Interviewer: What is the target, and where does the antibody sit?

Designer: It is CutA, a divalent-cation tolerance protein from Planctomycetota, possibly just one domain. The site is mostly helical, with adjoining loops. Every structure here is a model, and every gain, loss or tie is calculated rather than measured.

Interviewer: The target reads: MGCHQESLKMTQKSTSKDPSQVPNPGSLAIVWTTTADAEQAQSIAGELVQRRLAACVQTDGPIRSTYVWKEEMQVENEYRLAIKTTSEKVADVIDWLAQNHPYEEPEILVTPVTETSPGYLSWAAAQTS

The starting antibody Fv reads: VH: QVQLQESGAEVMKPGASVKISCKATGYTSNVRIIEWMKQRPGGGLEYIGEIRLRSGRTYYNEKFKGKATFTADTSSNTAYMQLSSLTSEDSAVYYCARKQNNPMYWGQGTTLTVSS VL: DIELTQSPATLSVTPGDSVSLSCRASQSVYTNVHWYQQKSHEPPRLLIKYANQLESGIPSRFSGSGSGTDFTLSINSVETEDFGMYFCGQSQYYPYTFGGGTKLEIK

Backbone model:
């Protein structure tokens, strides 16, 4: 496979005529976190979508997490959430997870999305408005 | 280590407005969303809504849209709830709360009495 | 809105009795139900989080169970300090809602 990640064009760009008069459309981001079990993942997914903090939350698992804790190797099963949201909502998602995630110190990572199909972008923006 | 301190009791006349404060003290780096509740005499609890302190974004329970307005001052870690056009139905204890790992931890409450 | 129905409305008991309080949700809230105790002129105090997890500093005579729509708070051997109001609350879905409460009182 010659493509490791597609090189994505931004789905937003300034127009050449008067960029200050044409605001950039929203862009998407994916916020990543994990939970101990599938029920917690489903609960968090439902909370985020109902609160319009995410357009879609995809749950993946079980996954194997390997890390060192207190000088010992840990191997745990977890469930991974891919939280699809807009760039402007990322801070609200992070804040919500910080207060509502069942872990004391949850993994919270953000991946910016450099290009999105126009239909999906429009739908996702509507779901998070 | 976080404490929520609400403003003191208020006695108001019908038609007035009141602004109740909720100040977070202690280890406040984890205080990001403030919840507001109403408890009338008789004990029932109602959720009014919440404010996200960094963005200022709010959610209001439909029953309180037009009655309650939330603001925040992040420099002082203080959230505010304004109640407008007061009636005797607004007489209640008003609580702020913060969530930690989801459940709520409540302030001491502000008693509001609306009387003519 | 998710309705939480608590029963009974009042429990009259003698210290030393064991009791169970019910909270039923109108639709699944997973385990996102928390139990609070409220004594006269005090704010609610968290007892049980996520249906069955005892909060730090709460006596072990309190316990919780359930998931989905049916939740129970149990108090083994009620003590005089336990009299007061008990509320369940869900925070799965906006608007957050609370049960009507159960008053635990001395017989």
């Amino acid at each position: 496979m010659g493509c490791h990640q597609e090189s994505l064009k931004m789905t937003q760009k300034s127009t050449s005529k008067d960029p200050s008069q044409v605001p950039n459309p929203g862009s998407l981001a994916i916020v990543w976190t994990t939970t101990a079990d599938a029920e917690q993942a489903q609960s968090i997914a439902g909370e985020l979508v109902q609160r319009r903090l995410a357009a879609c939350v995809q749950t993946d698992g079980p996954i194997r997490s390997t890390y060192v804790w207190k000088e010992e190797m840990q191997v745990e099963n977890e469930y991974r959430l891919a939280i699809k949201t807009t760039s402007e909502k990322v801070a609200d998602v992070i804040d919500w997870l910080a207060q509502n995630h069942p872990y004391e110190e949850p993994e919270i990572l953000v991946t910016p999305v450099t290009e999105t199909s126009p239909g999906y972008l429009s739908w996702a923006a509507a779901q998070t408005s | 280590q976080v404490q929520l301190q609400e403003s003191g009791a208020e006695v108001m006349k019908p038609g007035a407005s009141v602004k109740i404060s909720c100040k977070a003290t202690g280890y406040t780096s984890n205080v990001r969303i403030i919840e507001w509740m109403k408890q009338r005499p008789g004990g029932g609890l109602e959720y009014i809504g919440e404010i996200r302190l960094r963005s200022g974004r709010t959610y209001y329970n439909e029953k309180f849209k037009g009655k309650a307005t939330f603001t925040a001052d992040t420099s002082s870690n203080t959230a505010y709830m304004q109640l407008s056009s007061l009636t005797s139905e607004d007489s209640a204890v008003y609580y702020c709360a913060r969530k930690q790992n989801n459940p709520m931890y409540w302030g001491q409450g502000t008693t509001l009495t609306v009387s003519s | 809105d998710i309705e939480l129905t608590q029963s009974p409305a009042t429990l009259s008991v003698t210290p030393g009795d064991s009791v169970s309080l019910s909270c039923r949700a109108s639709q699944s809230v997973y385990t996102n139900v928390h139990w609070y105790q409220q004594k006269s002129h005090e704010p609610p105090r968290l007892l049980i989080k996520y249906a069955n997890q005892l909060e730090s500093g709460i006596p072990s005579r309190f316990s919780g169970s359930g998931s989905g729509t049916d939740f129970t708070l149990s108090i083994n051997s009620v003590e005089t300090e336990d009299f007061g109001m008990y509320f369940c609350g869900q925070s799965q879905y906006y608007p957050y809602t609370f049960g009507g409460g159960t008053k635990l009182e001395i017989k």

H: and L: mark its heavy and light chains, target residues have no prefix, and numbering is sequential along each chain. Any binding penalty from L:Y94K?

Designer: Yes, a large predicted penalty. The tyrosine, in CDR-L3, rests against Q50 and R51 and makes a backbone hydrogen bond to Q50. With lysine, no reliable pose emerges. A positive charge beside R51 is plausibly unwelcome.

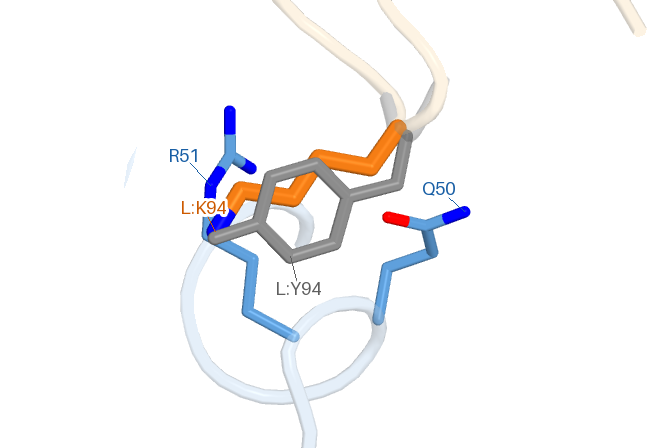
L:Y94K laid onto the earlier pose near Q50 and R51, with the old side chain gray, the new orange and target residues blue. Only one of the repeated predictions is pictured each time, with dashes for its possible hydrogen bonds; the text counts only contacts that most of the models share.

Interviewer: What consequence does H:T28V + L:Q92N + L:Y94F have?

Designer: Predicted binding becomes much stronger, and this candidate becomes the incumbent, our best so far. Position H:28 has no steady contact either way. The shorter L:N92 still hydrogen-bonds to S43 but gives up E47 and R51, while L:F94 makes backbone hydrogen bonds to E47 as well as Q50. Elsewhere, H:E50 gains a salt bridge with R51, and H:K99 no longer sits near that like charge. Better charge pairing may help, but no single substitution can take the credit.

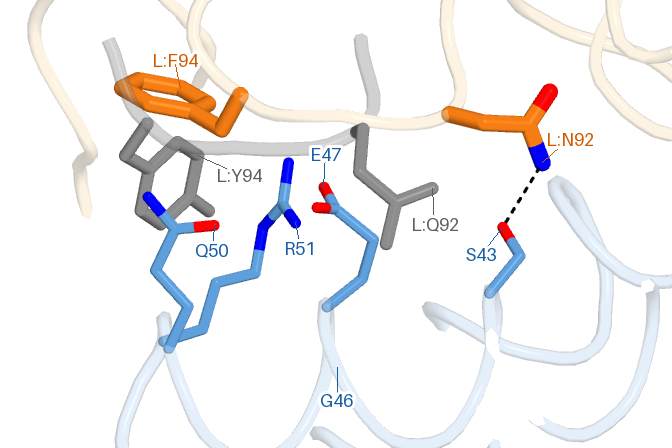
L:Q92N and L:Y94F beside S43, E47, Q50 and R51.

Interviewer: Is H:Y59D + L:Y93L + L:F94E a gain or a loss?

Designer: A predicted loss. H:Y59, in CDR-H2, lies against R51 and hydrogen-bonds to its backbone; aspartate trades that for a salt bridge. L:L93 meets Q50 instead of S43, and L:E94 touches R51 but loses the backbone bond to E47. The new salt bridge apparently cannot offset the combined cost.

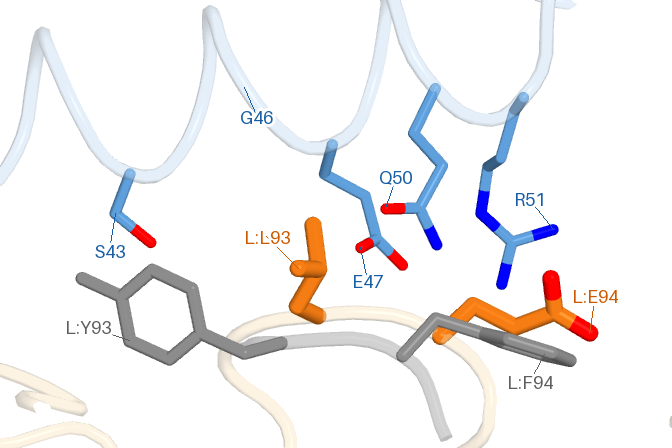
L:F94E and L:Y93L near S43, E47, Q50 and R51.

Interviewer: Would an H:N101F variant lose grip?

Designer: Yes, its modelled grip loosens greatly, leaving no dependable pose. This CDR-H3 asparagine pairs backbone to backbone with Q99, hydrogen-bonds to the backbone of H101 and Y103, and touches P102. Phenylalanine has no side-chain hydrogen bonds to offer and may be too bulky.

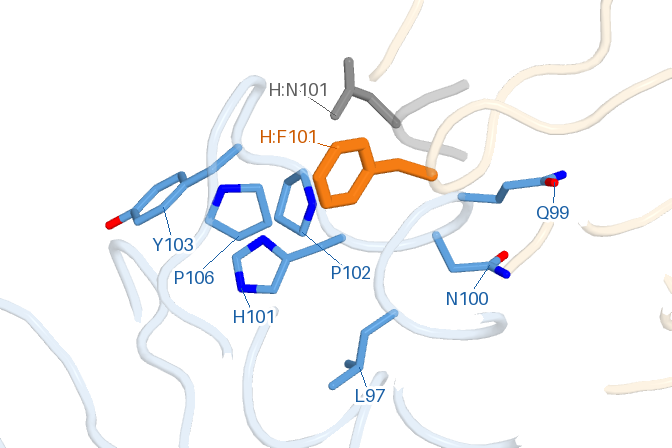
H:N101F laid onto the earlier pose near Q99, H101, P102 and Y103.

Interviewer: Tell me if H:N101T + L:Y30E + L:F94I compromises binding.

Designer: Yes, severely in the prediction, and the complex cannot be placed reliably. Threonine may be too short for the asparagine's bonds, glutamate puts a like charge where L:Y30 touches E39, and isoleucine replaces the ring near Q50. Any could be responsible.

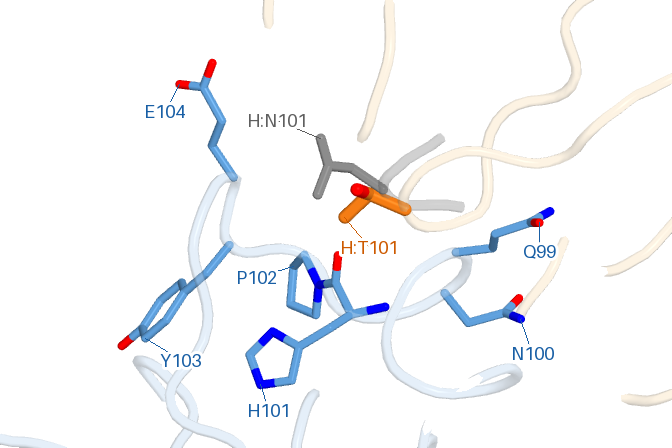
H:N101T laid onto the earlier pose near Q99, H101, P102 and Y103.

Interviewer: Tighter or looser after H:S55Y + H:R57K + L:N32H?

Designer: Looser, by the model. H:S55 hydrogen-bonds to D92 and H:R57 forms a salt bridge with it. Both bonds vanish: tyrosine only grazes A91 and D92, and lysine keeps just the unfavorable proximity to K89. L:H32 turns a faint contact with S43 into a hydrogen bond, but the losses at D92 probably outweigh it.

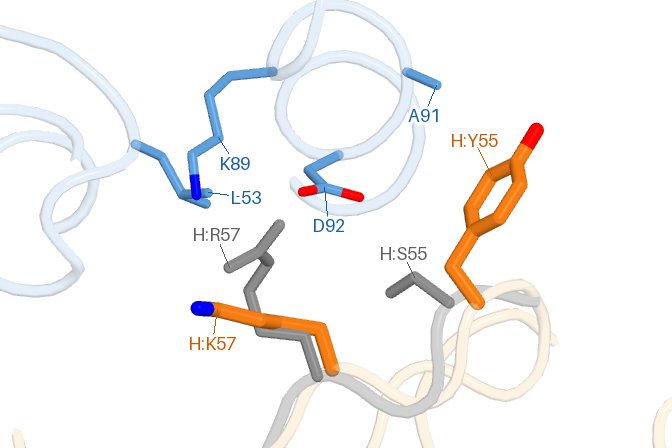
H:R57K and H:S55Y near K89, A91 and D92.

Interviewer: Any binding penalty from L:Y93S?

Designer: None; it's a predicted bonus, and the new incumbent. The tyrosine leans on S43, whereas serine merely brushes E47. In CDR-L1, however, L:T31 and L:N32 gain hydrogen bonds to Q40, and L:N32 also bonds to S43. Removing the ring may let that loop settle closer.

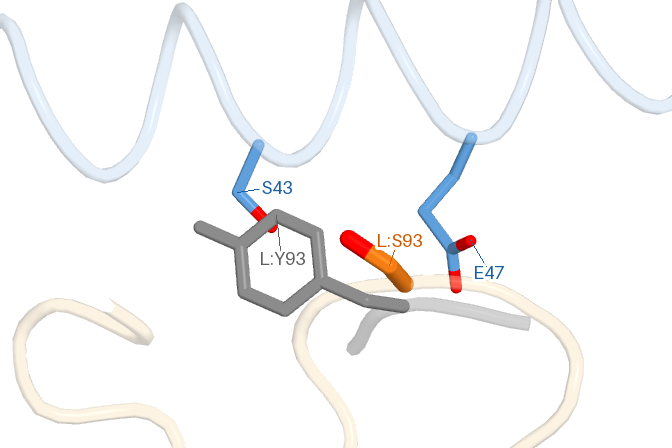
L:Y93S beside S43 and E47.

Interviewer: What does H:R32K do to binding?

Designer: Predicted binding is essentially unchanged, so the incumbent stays. Lysine loses the salt bridge with D95 and the contact with A98, but still touches D95 and keeps the backbone hydrogen bond to Q99. That CDR-H1 salt bridge seems dispensable.

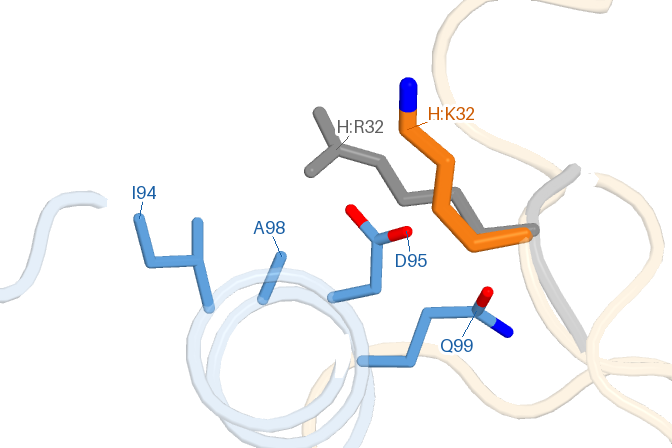
H:R32K near D95, A98 and Q99.

Interviewer: Is H:R52K a gain or a loss?

Designer: Seemingly a large loss, with no trustworthy pose predicted. This CDR-H2 arginine lies against A91, D92 and D95 and forms salt bridges with both aspartates. Lysine keeps the charge, so charge alone is not enough; perhaps arginine's broad, flat end matters.

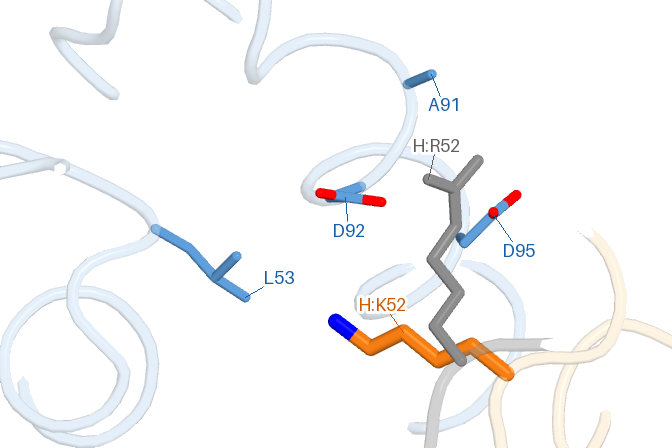
H:R52K near A91, D92 and D95.

Interviewer: Would H:R52F lose grip?

Designer: No, its predicted grip tightens, making it the incumbent. The salt bridges go, as does L:T31's bond to Q40, but the ring nestles against L53, D92 and W96, and H:R57 also reaches L53. I infer that this spot rewards a flat side chain, especially one that covers the hydrophobic L53 and W96.

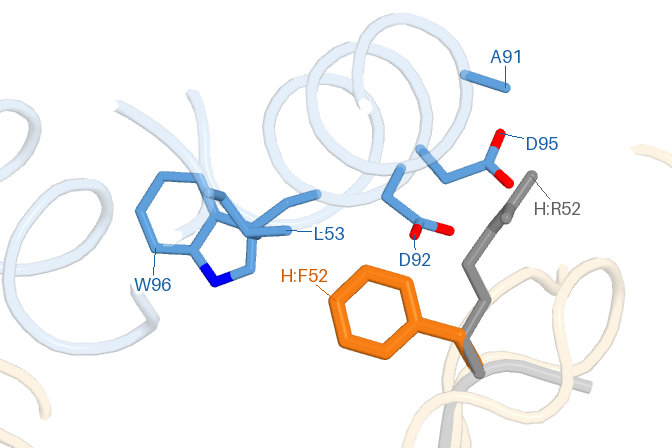
H:R52F among L53, D92, D95 and W96.

Interviewer: Tell me if L:N32S compromises binding.

Designer: No, predicted binding is intact, though no better, so we keep asparagine. Its hydrogen bond to S43 dwindles to a marginal contact with serine, suggesting that the bond contributes little.

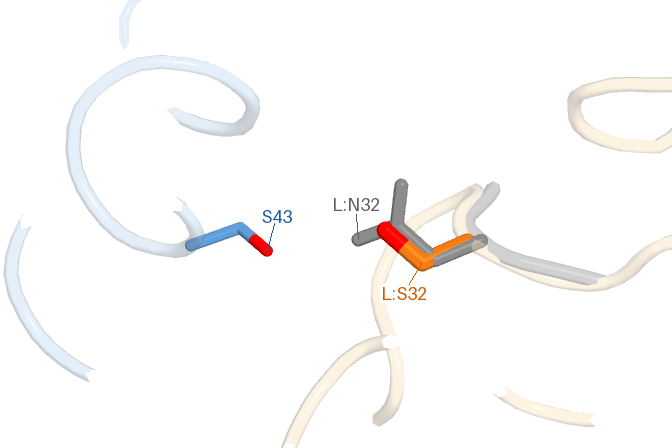
L:N32S beside S43.

Interviewer: Tighter or looser after L:F94D?

Designer: Neither, in the model, and the incumbent stands. Phenylalanine touches R51 and makes backbone bonds to E47 and Q50. Aspartate loses those bonds and forms a salt bridge with R51, but sits near the like-charged E47, while H:R57 loses its salt bridge with D92. The changes appear to cancel.

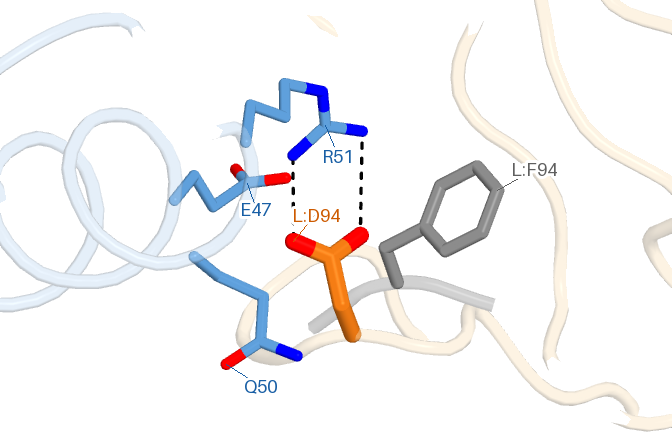
L:F94D near E47, Q50 and R51.

Interviewer: Any binding penalty from H:E50W?

Designer: Yes, a heavy predicted one. Tryptophan touches R51 but cannot reproduce the glutamate's salt bridge, and the pose shifts. H:E35 pairs with R51 instead, while H:Y59 loses its hold there. Both the lost charge and the added bulk could be to blame.

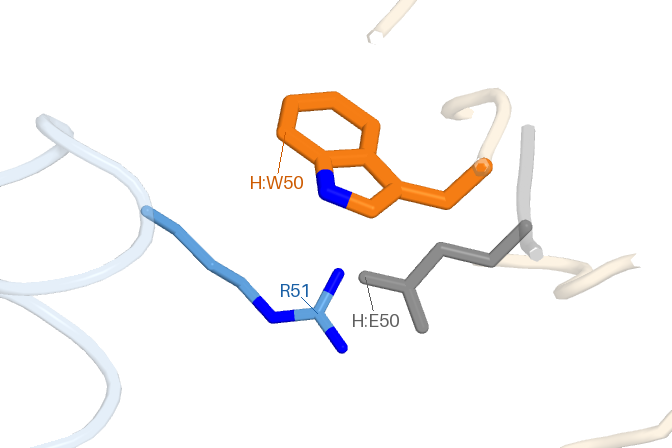
H:E50W beside R51.

Interviewer: What consequence does H:F52M + H:K99G + H:N101H have?

Designer: Predicted binding becomes weaker. Methionine keeps D92 and W96 but loses L53. Glycine gives up H:K99's hydrogen bonds to Q99 and N100. Histidine rests on N100 without the asparagine's bonds, and the neighboring H:N102 loses its own to Q99 and N100. The unravelling of this CDR-H3 network is a likely cause, though the substitutions cannot be separated.

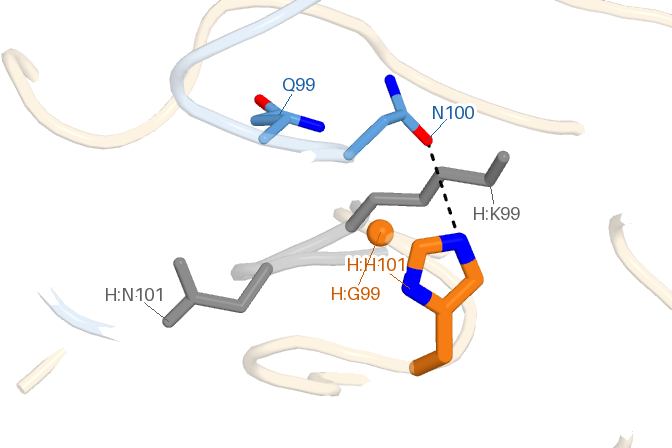
H:N101H and H:K99G near Q99 and N100, with the old binder laid onto the new pose.

Interviewer: Is H:Y59N a gain or a loss?

Designer: A predicted wash, so tyrosine stays. Asparagine hardly reaches R51, but H:R57 picks up a hydrogen bond to the R51 backbone, perhaps compensating for the one lost.

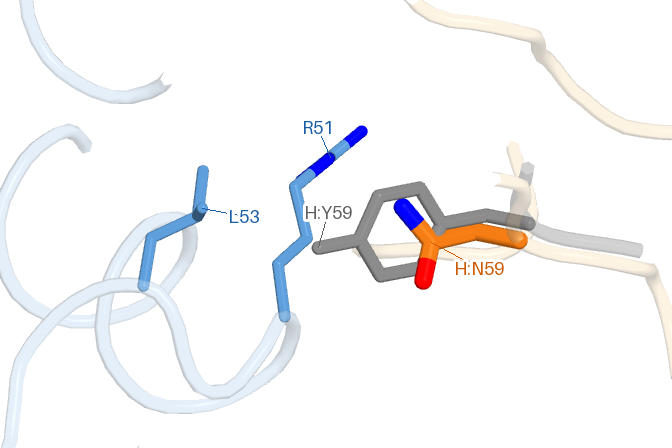
H:Y59N near R51 and L53.

Interviewer: Which design comes out best overall?

Designer: The one carrying H:T28V + H:R52F + L:Q92N + L:Y93S + L:Y94F. It has a confidently modelled interface and is predicted to bind far better than the start.

Its sequence is: VH: QVQLQESGAEVMKPGASVKISCKATGYVSNVRIIEWMKQRPGGGLEYIGEIFLRSGRTYYNEKFKGKATFTADTSSNTAYMQLSSLTSEDSAVYYCARKQNNPMYWGQGTTLTVSS VL: DIELTQSPATLSVTPGDSVSLSCRASQSVYTNVHWYQQKSHEPPRLLIKYANQLESGIPSRFSGSGSGTDFTLSINSVETEDFGMYFCGQSNSFPYTFGGGTKLEIK

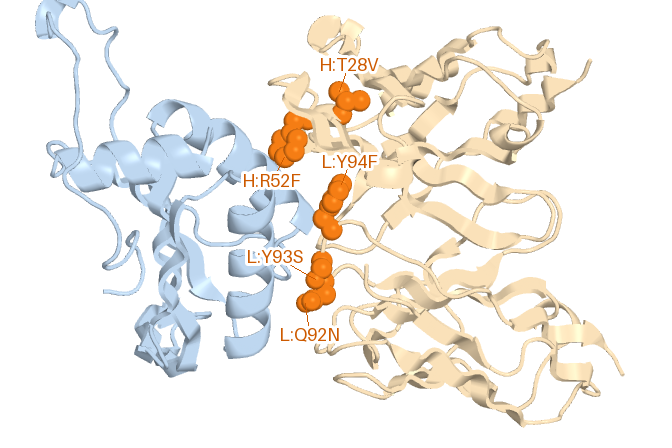
The final complex, with the target pale blue, the binder pale orange and side chains differing from the start as orange spheres.

Interviewer: So what does this target want from a binder?

Designer: The predictions favor asparagine at H:101, flanked by H:K99 and H:N102, to hydrogen-bond along Q99 to Y103. They favor glutamate at H:50 facing R51, phenylalanine at H:52 over L53 and W96, and a small serine at L:93. H:S55 and H:R57 look worth keeping for D92, though they are only changed together. L:94 accepts an aromatic ring or aspartate, and H:32, H:59 and L:32 each tolerate a smaller polar side chain. The models argue against lysine at L:94 or H:52, bulky rings at H:50 or H:101, and assuming that a new salt bridge is automatically a gain.